# Side-chain swaps in an antibody Fv against a DUF6894 protein

The target is a DUF6894 family protein from *Bradyrhizobium*.

Target sequence: MTGTNEMLFYIQHPGEVPAEGTDLEGVDFDDVETVLLETADAALAIARDRLEPSTTNVSLEVRSDDGRVGQVTVSVLIERG

Starting Fv, numbered sequentially along each chain: VH: QVQLVQSGAEVKKPGSSVKVSCKASGGLLILSKFSWVRQAPGQGLEWMGWIDLYERTTNYAQKFQGRVIITADESSNTAYMELNSLKSEDTAVYYCAKRFYPLGRGGKGSHWRRLHIWGQGTMVTVSS VL: DIVLTQTPLSLPVSLGDQASISCRSSQSLLDFLGTNYLHWYLQKPGQSPKLLIYKASYRYSGVPDRFSGSGSGTDFTLKISRVEAEDLGVYFCSQDGYKYPETFGAGTKLELK

Here is the predicted structure of the unmutated complex.
């Protein structure tokens, strides 16, 4: 814990809730907006490494101890012209 | 910061199986790919396979197809490699290696796109 | 599988020498966005490999600037401008392209004359 303002978040596949007793590793961020933007950056990096000539989709759900925070989705659709 | 700790050395008889664990501390598994690589005494590195925890898929080197099983337990942040039907030529140090996408600017490595870190290795000796 | 061929396999040096290690790939490691998926590791005796250079030319955190990587496509080079004692060990190139099994070069042993 690096400060009194940080909140603990978890990054997961969309719609999944960890099993009870899970040793879930989280990440600390100052607020919801920051964690969503940093999660988007991670999703963009994953998508870049997995680009295909057709469609690439990457989705990550962000949760806190208070429940679902939001979801980030990166979709790349390549249409030939 | 991020570390991989592997299970201890093992001595096995031909025909048996071994299961090596690799526990990650730090970094999120969903953002990770774990590779298993072995090194026989005095030899180079030999890739055995990987598990991709975002896609939840595995890929095995042709040489090990049918003998290796790579899994992960997301609840304990641990990856596993099981090698079956052991032979003396399977005597080697077995490494896990992790590539992952770090999150955020909270840590010093926030701009790393993929980090490659290795566990300490697990010696498996196959002898009769 | 993509074959990585390293030369030389053994490189005797004196401390302070420049060193140059080559890695040739049987297929291009350049993706359609211009990224080379070729990496360099150093393995010291009794240790696991440690990353030095990723994506052909980028130094990993904490790696001294006497290490540099260059090349693209199929031909890659690792250079050490001034060899120090802690640089001794075996250097491996590796590739981890999205579509292919990971592979490694046979290694280049950097050792004192």
């Amino acid at each position: 814990m690096t400060g009194t303002n940080e909140m603990l978040f978890y990054i997961q596949h969309p719609g999944e809730v960890p099993a009870e007793g899970t040793d879930l590793e989280g990440v600390d961020f100052d607020d919801v907006e920051t964690v969503l933007l940093e999660t988007a950056d991670a999703a963009l990096a994953i998508a870049r490494d997995r680009l295909e000539p057709s469609t690439t989709n990457v989705s990550l759900e962000v949760r806190s101890d208070d429940g679902r925070v939001g979801q980030v989705t990166v979709s790349v659709l390549i249409e030939r012209g | 910061q991020v570390q991989l700790v592997q299970s201890g050395a093992e001595v096995k008889k031909p025909g048996s199986s071994v299961k090596v664990s690799c526990k990650a501390s730090g970094g999120l598994l969903i953002l990770s790919k774990f590779s298993w690589v072995r090194q026989a005494p005095g030899q180079g590195l030999e890739w055995m396979g990987w598990i991709d925890l975002y896609e939840r898929t595995t890929n095995y080197a042709q040489k090990f197809q049918g003998r290796v099983i790579i899994t992960a337990d997301e609840s304990s942040n641990t990856a596993y490699m099981e090698l079956n039907s052991l032979k003396s030529e399977d005597t080697a140090v077995y490494y896990c290696a992790k590539r992952f996408y770090p999150l955020g600017r909270g840590g010093k490595g926030s701009h790393w796109r993929r980090l490659h870190i290795w566990g300490q290795g697990t010696m498996v000796t196959v002898s009769s | 599988d993509i074959v990585l061929t390293q030369t030389p396999l053994s490189l005797p040096v004196s401390l302070g020498d420049q060193a140059s290690i080559s890695c040739r790939s049987s297929q291009s490691l350049l993706d359609f966005l211009g990224t080379n998926y070729l990496h360099w590791y150093l393995q010291k005796p009794g240790q696991s490999p440690k990353l030095l250079i990723y994506k052909a030319s980028y130094r990993y955190s904490g790696v001294p600037d006497r290490f540099s990587g260059s090349g693209s496509g199929t031909d890659f080079t690792l250079k050490i401008s001034r060899v120090e004692a802690e640089d001794l060990g075996v250097y491996f190139c590796s590739q981890d392209g999205y579509k292919y099994p990971e592979t490694f070069g046979a290694g280049t042993k950097l050792e004192l004359k």

All structures and effects on binding described here come from computation, and none has been measured.

## The VH loops at the target's strands

The first variant carries VH Y54->W in CDR-H2, where tyrosine rests on target V58 and L60 and makes backbone-mediated hydrogen bonds with H13 and S59. It is expected to be a far weaker binder than its parent, the starting design. No reliable complex emerges, perhaps because the indole does not fit the tyrosine's site.

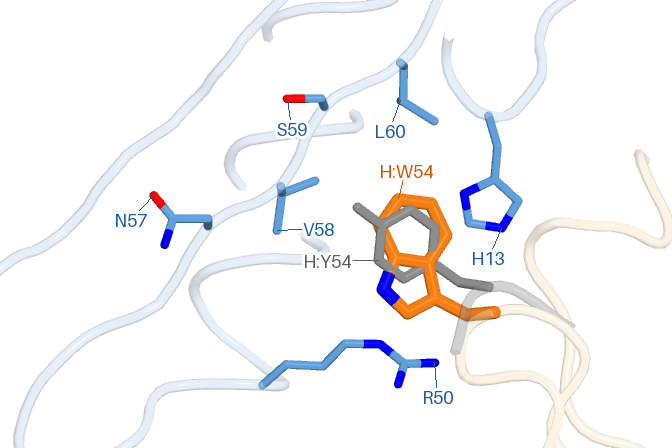
VH Y54->W, with the old side chain gray, the new one orange, and target residues including H13, V58, S59 and L60 blue. Dashes in these pictures mark polar contacts in a single prediction; only those that persist from model to model count as bonds in the text.

VH R56->K replaces an arginine that lies against target H13, hydrogen-bonds to it and forms a salt bridge with E16. A weaker binder is expected. Lysine keeps the packing and salt bridge but loses the hydrogen bond, suggesting that the guanidinium group supplies more than charge.

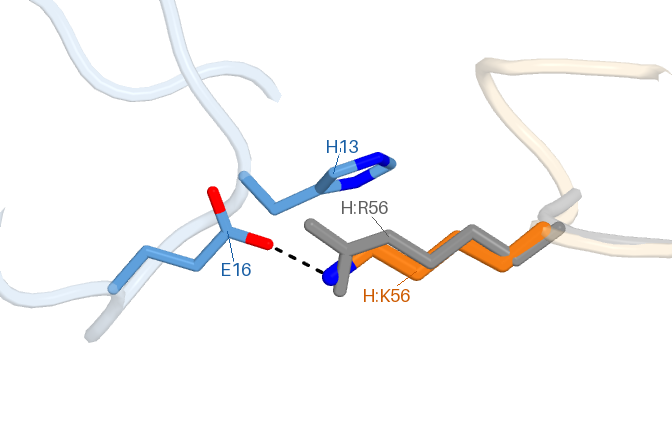
VH R56->K beside target H13 and E16.

The next variant combines VH I30->W, L31->A and G104->S with VL K55->R. VH I30 contacts target I11, Q12, H13 and L60, VH L31 meets A42 and L60, and the other two only graze the target. The combination is expected to bind more weakly. VH W30 adds a hydrogen bond to the target's I11 backbone and VH A31 meets I46, but the pose shifts and VH L28 loses some packing. Reshaping CDR-H1 may unseat the loop.

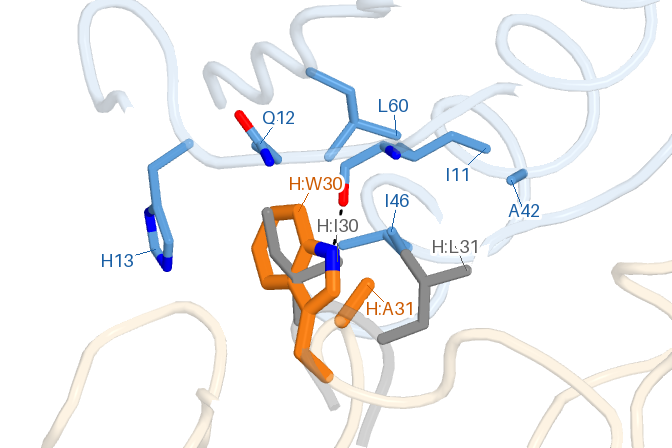
VH I30->W and L31->A among target I11, Q12, H13, A42, I46 and L60.

## CDR-L1 and the VH loops

VL L33->V shortens a CDR-L1 side chain that leans on target R48. This variant is expected to be a stronger binder and becomes the parent. Valine touches both R48 and L51, while VL F32 gains target E52 and I78, so the smaller residue may let the loop settle closer.

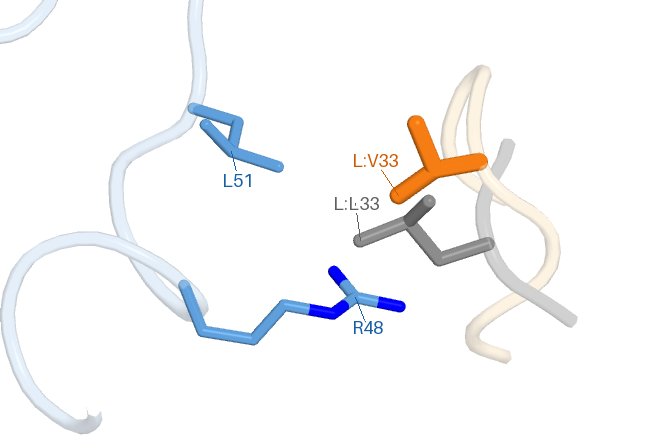
VL L33->V beside target R48 and L51.

VH P102->V alters a CDR-H3 residue with no lasting target contact. The expected result is a weaker binder. Valine also stays clear of the target, but contacts rearrange elsewhere, suggesting that proline helps set the loop's shape.

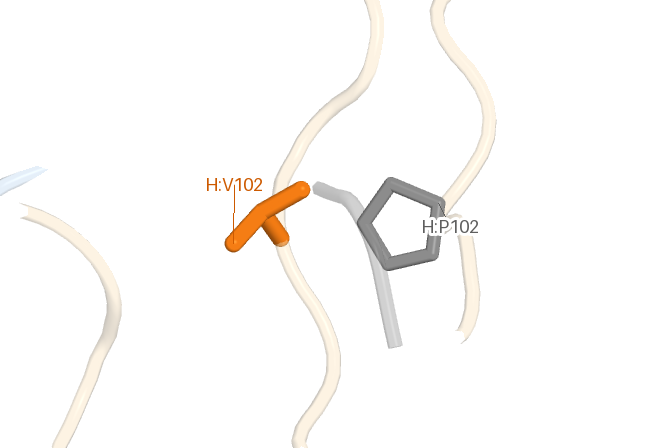
VH P102->V, with no target residue near enough to draw.

VH D52->E and R56->L arrive together with VL V33->L and Y37->W. In that order, the old residues engage target R50, H13 and E16, R48 and L51, and D49. Expected binding is about unchanged, and the parent stays. VH E52 lies against R50 without the former salt bridge, and the other three largely disengage. The pose shifts, and new contacts, including a salt bridge from VH K33 to target D49, may compensate.

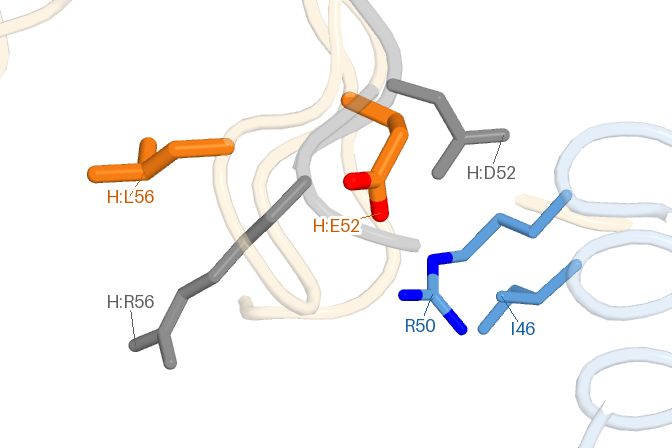
VH D52->E and R56->L near target I46 and R50, with the parent laid onto the new pose.

Another variant joins VH L28->R, L53->P, R56->L and L103->F. VH L28 and L103 both contact target I11 and V27, VH L53 brushes H13, and VH R56 holds H13 and E16. It is expected to be a much weaker binder. No dependable pose is found. Putting a charge on a hydrophobic patch is one possible cause, though the swaps cannot be separated.

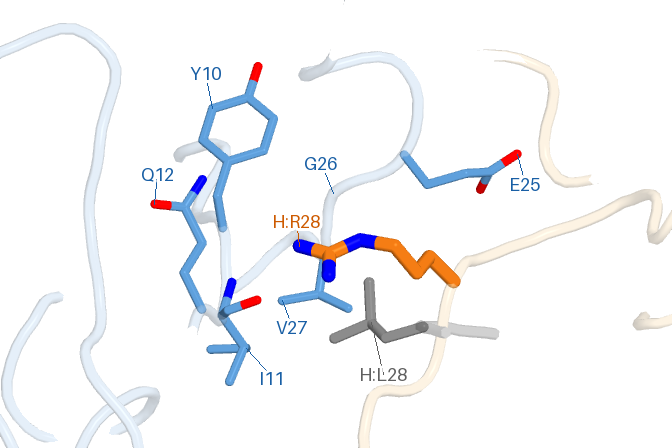
VH L28->R laid onto the parent's pose, near target I11, G26 and V27.

## CDR-H3, CDR-L3 and CDR-H1

VH G104->P replaces a glycine that skims target F29. The variant is expected to bind more weakly. Proline makes the same glancing contact, while VH E55 loses its packing against target R50, possibly an indirect effect of a stiffer loop.

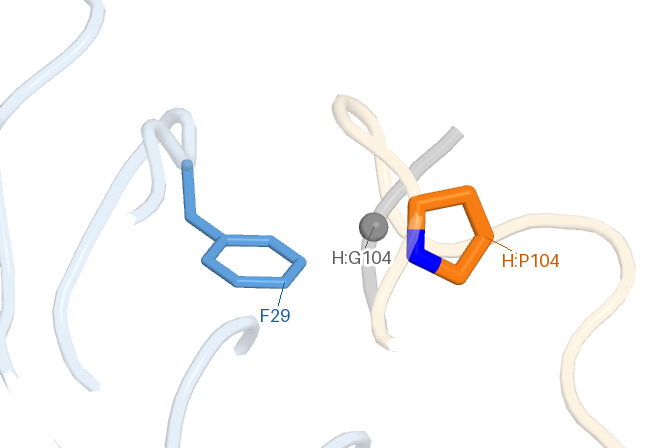
VH G104->P beside target F29.

In CDR-L3, VL K99->Y changes a residue that just reaches target E52. A weaker binder is predicted. Tyrosine meets target L51 and hydrogen-bonds to the R50 and L51 backbone, but the loss of VH N77's bond to E25 and VL F32's contact with I78 may outweigh this.

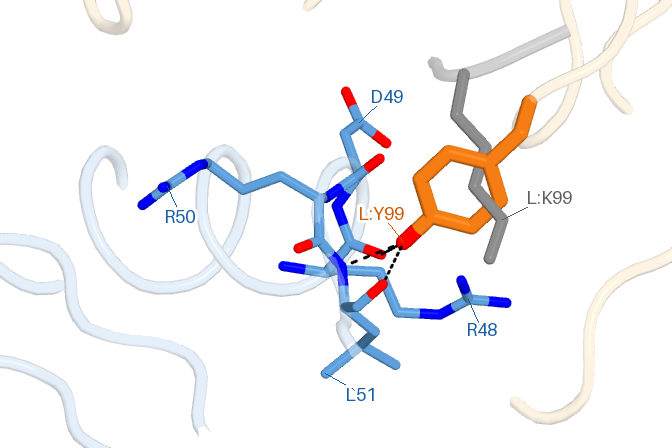
VL K99->Y near target R50 and L51, with the parent laid onto the new pose.

VH I30->V, L31->F, Y101->F and S110->L are made together. Both I30 and L31 touch target L60, Y101 lies along helix residues A45, I46 and D49 and hydrogen-bonds to D49, and S110 grazes D41 and A45. This set is expected to yield a weaker binder. VH F31 gains hydrophobic contacts, but F101 nearly leaves the helix and VH L103 loses target I11, V27 and E38. The missing tyrosine hydroxyl may contribute, although it is not tested alone.

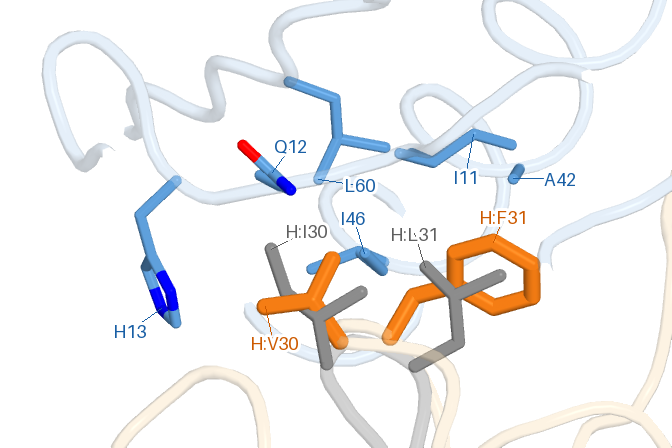
VH I30->V and L31->F among target I11, H13, A42, I46 and L60.

## Around target R50 and F29

VH K33->R exchanges a CDR-H1 lysine that has no stable target partner. The variant is expected to be a stronger binder and is carried forward. Arginine sits near target R50, a like charge, so the contacts do not explain the gain.

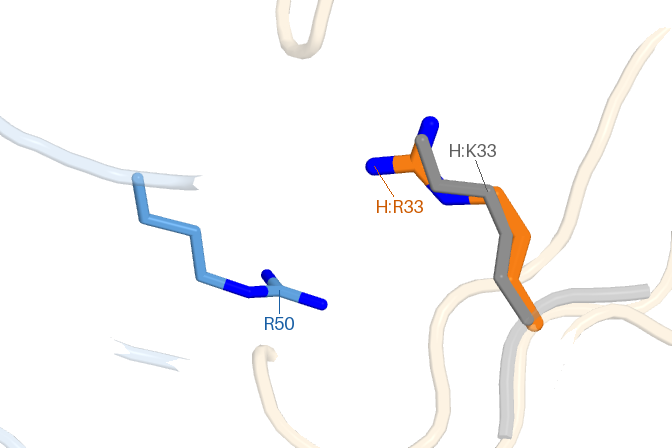
VH K33->R beside target R50.

On this parent, VH G104->P again replaces the glycine bordering target F29. It is expected to give a weaker binder. Proline makes no lasting contact, VH L103 loses target F29 and E38, and VH H111 loses its hydrogen bond to D41, consistent with a distorted loop.

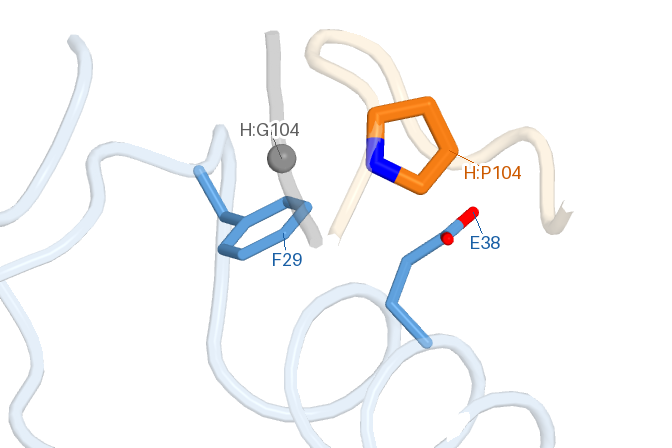
VH G104->P near target F29 and E38.

VH R114->E reverses a CDR-H3 charge lying close to target R50. The prediction is a weaker binder. Glutamate finds no partner, and VH H111 lets go of target D41. An acid may be unwelcome near target D49, which the arginine pairs with in the starting design.

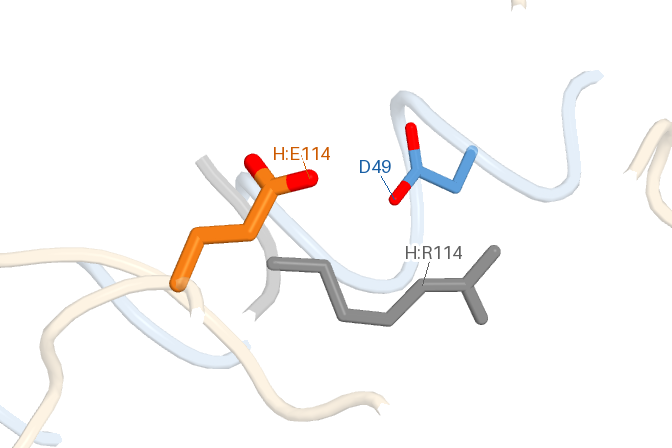
VH R114->E near target D49.

VH L53->G, G104->P and G107->R accompany VL F32->L. The VH residues touch the target faintly at most, whereas VL F32 covers target L51, E52, P53 and I78. This variant is expected to be a stronger binder, and all four swaps enter the parent. VL L32 keeps those contacts except I78, and the VH positions remain peripheral. The gain has no evident source, but P104, unfavorable alone, is at least tolerated in this company.

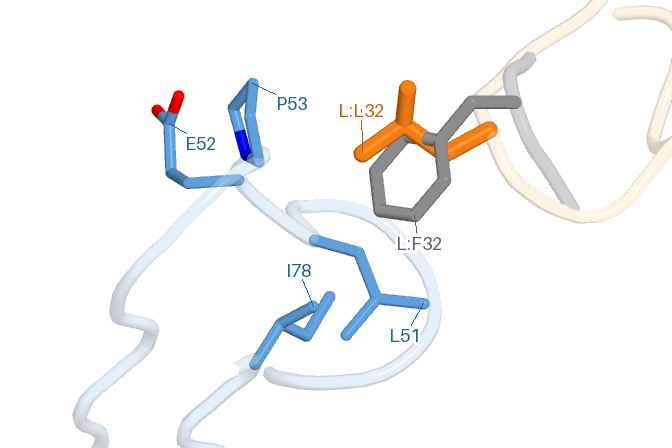
VL F32->L beside target L51, E52, P53 and I78.

## CDR-H2 and the CDR3 loops

VH Y54->I replaces the ring that now contacts target I46, V58 and L60, at a position still hydrogen-bonded to H13 and S59. A far weaker binder is expected. As with tryptophan, no credible pose forms, suggesting that the site depends on tyrosine's shape and perhaps its hydroxyl.

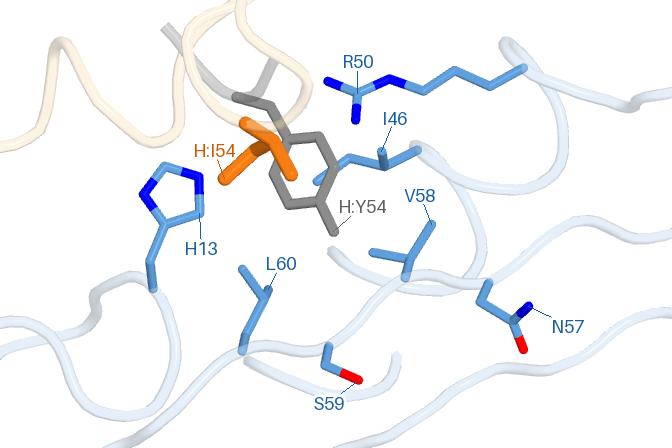
VH Y54->I among target H13, I46, V58, S59 and L60.

VH P102->V is repeated on the current parent, where the proline still stands off the target. The variant is expected to bind more weakly. Valine makes no stable contact, VH R114 gains a salt bridge to target D49, and VH E74 loses L24. An effect on loop shape remains plausible.

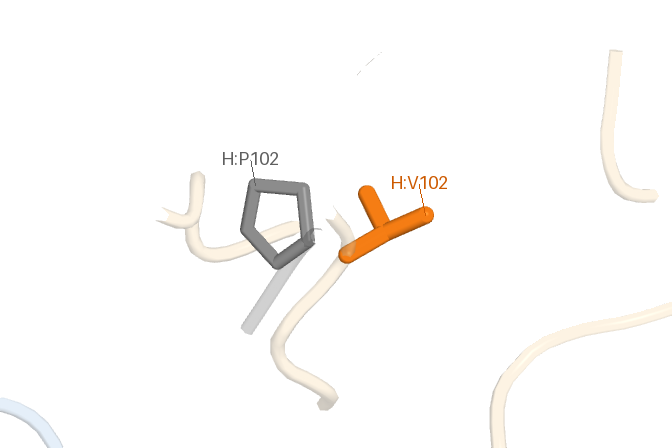
VH P102->V, with no target residue within drawing range.

VL K99->Y also returns, replacing a lysine that still brushes target E52. It is expected to be a comparable binder, and the parent is kept. Tyrosine contacts target R50 and E52 and hydrogen-bonds to both, yet these additions bring no predicted benefit.

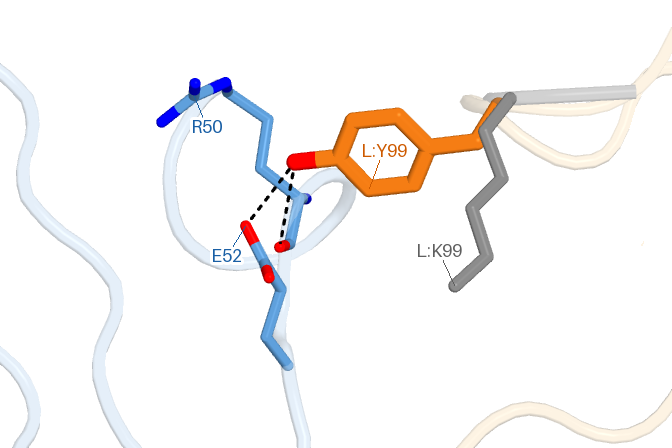
VL K99->Y beside target R50 and E52.

## The whole interface

The best design carries VH K33->R, L53->G, G104->P and G107->R with VL F32->L and L33->V. It is expected to be a far stronger binder than the starting Fv.

Final Fv: VH: QVQLVQSGAEVKKPGSSVKVSCKASGGLLILSRFSWVRQAPGQGLEWMGWIDGYERTTNYAQKFQGRVIITADESSNTAYMELNSLKSEDTAVYYCAKRFYPLPRGRKGSHWRRLHIWGQGTMVTVSS VL: DIVLTQTPLSLPVSLGDQASISCRSSQSLLDLVGTNYLHWYLQKPGQSPKLLIYKASYRYSGVPDRFSGSGSGTDFTLKISRVEAEDLGVYFCSQDGYKYPETFGAGTKLELK

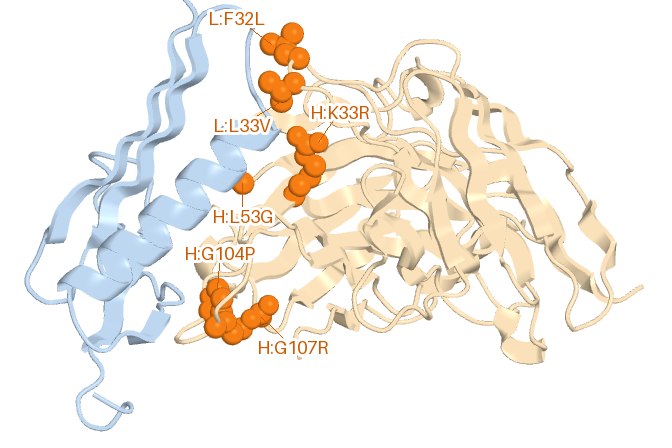
The final complex, with the target pale blue, the binder pale orange and side chains that differ from the start as orange spheres.

The predictions favor tyrosine at VH 54 against target I46, V58 and L60, and arginine at VH 56 to engage both H13 and E16. Aliphatic VH L28, I30, L31 and L103 cover the hydrophobic surface around target I11, A42 and L60, while VH Y101 and VL Y37 hydrogen-bond to target D49, although these binder positions are varied only in combination. Near target L51, valine is preferred at VL 33, and leucine is compatible with VL 32. Arginine is favored at VH 33 and 114 for less obvious reasons.

The predictions argue against replacing VH Y54, putting valine at VH 102 or glutamate at VH 114, and introducing VH P104 on its own. Extra contacts, such as those of VL Y99, are not enough by themselves to improve expected binding.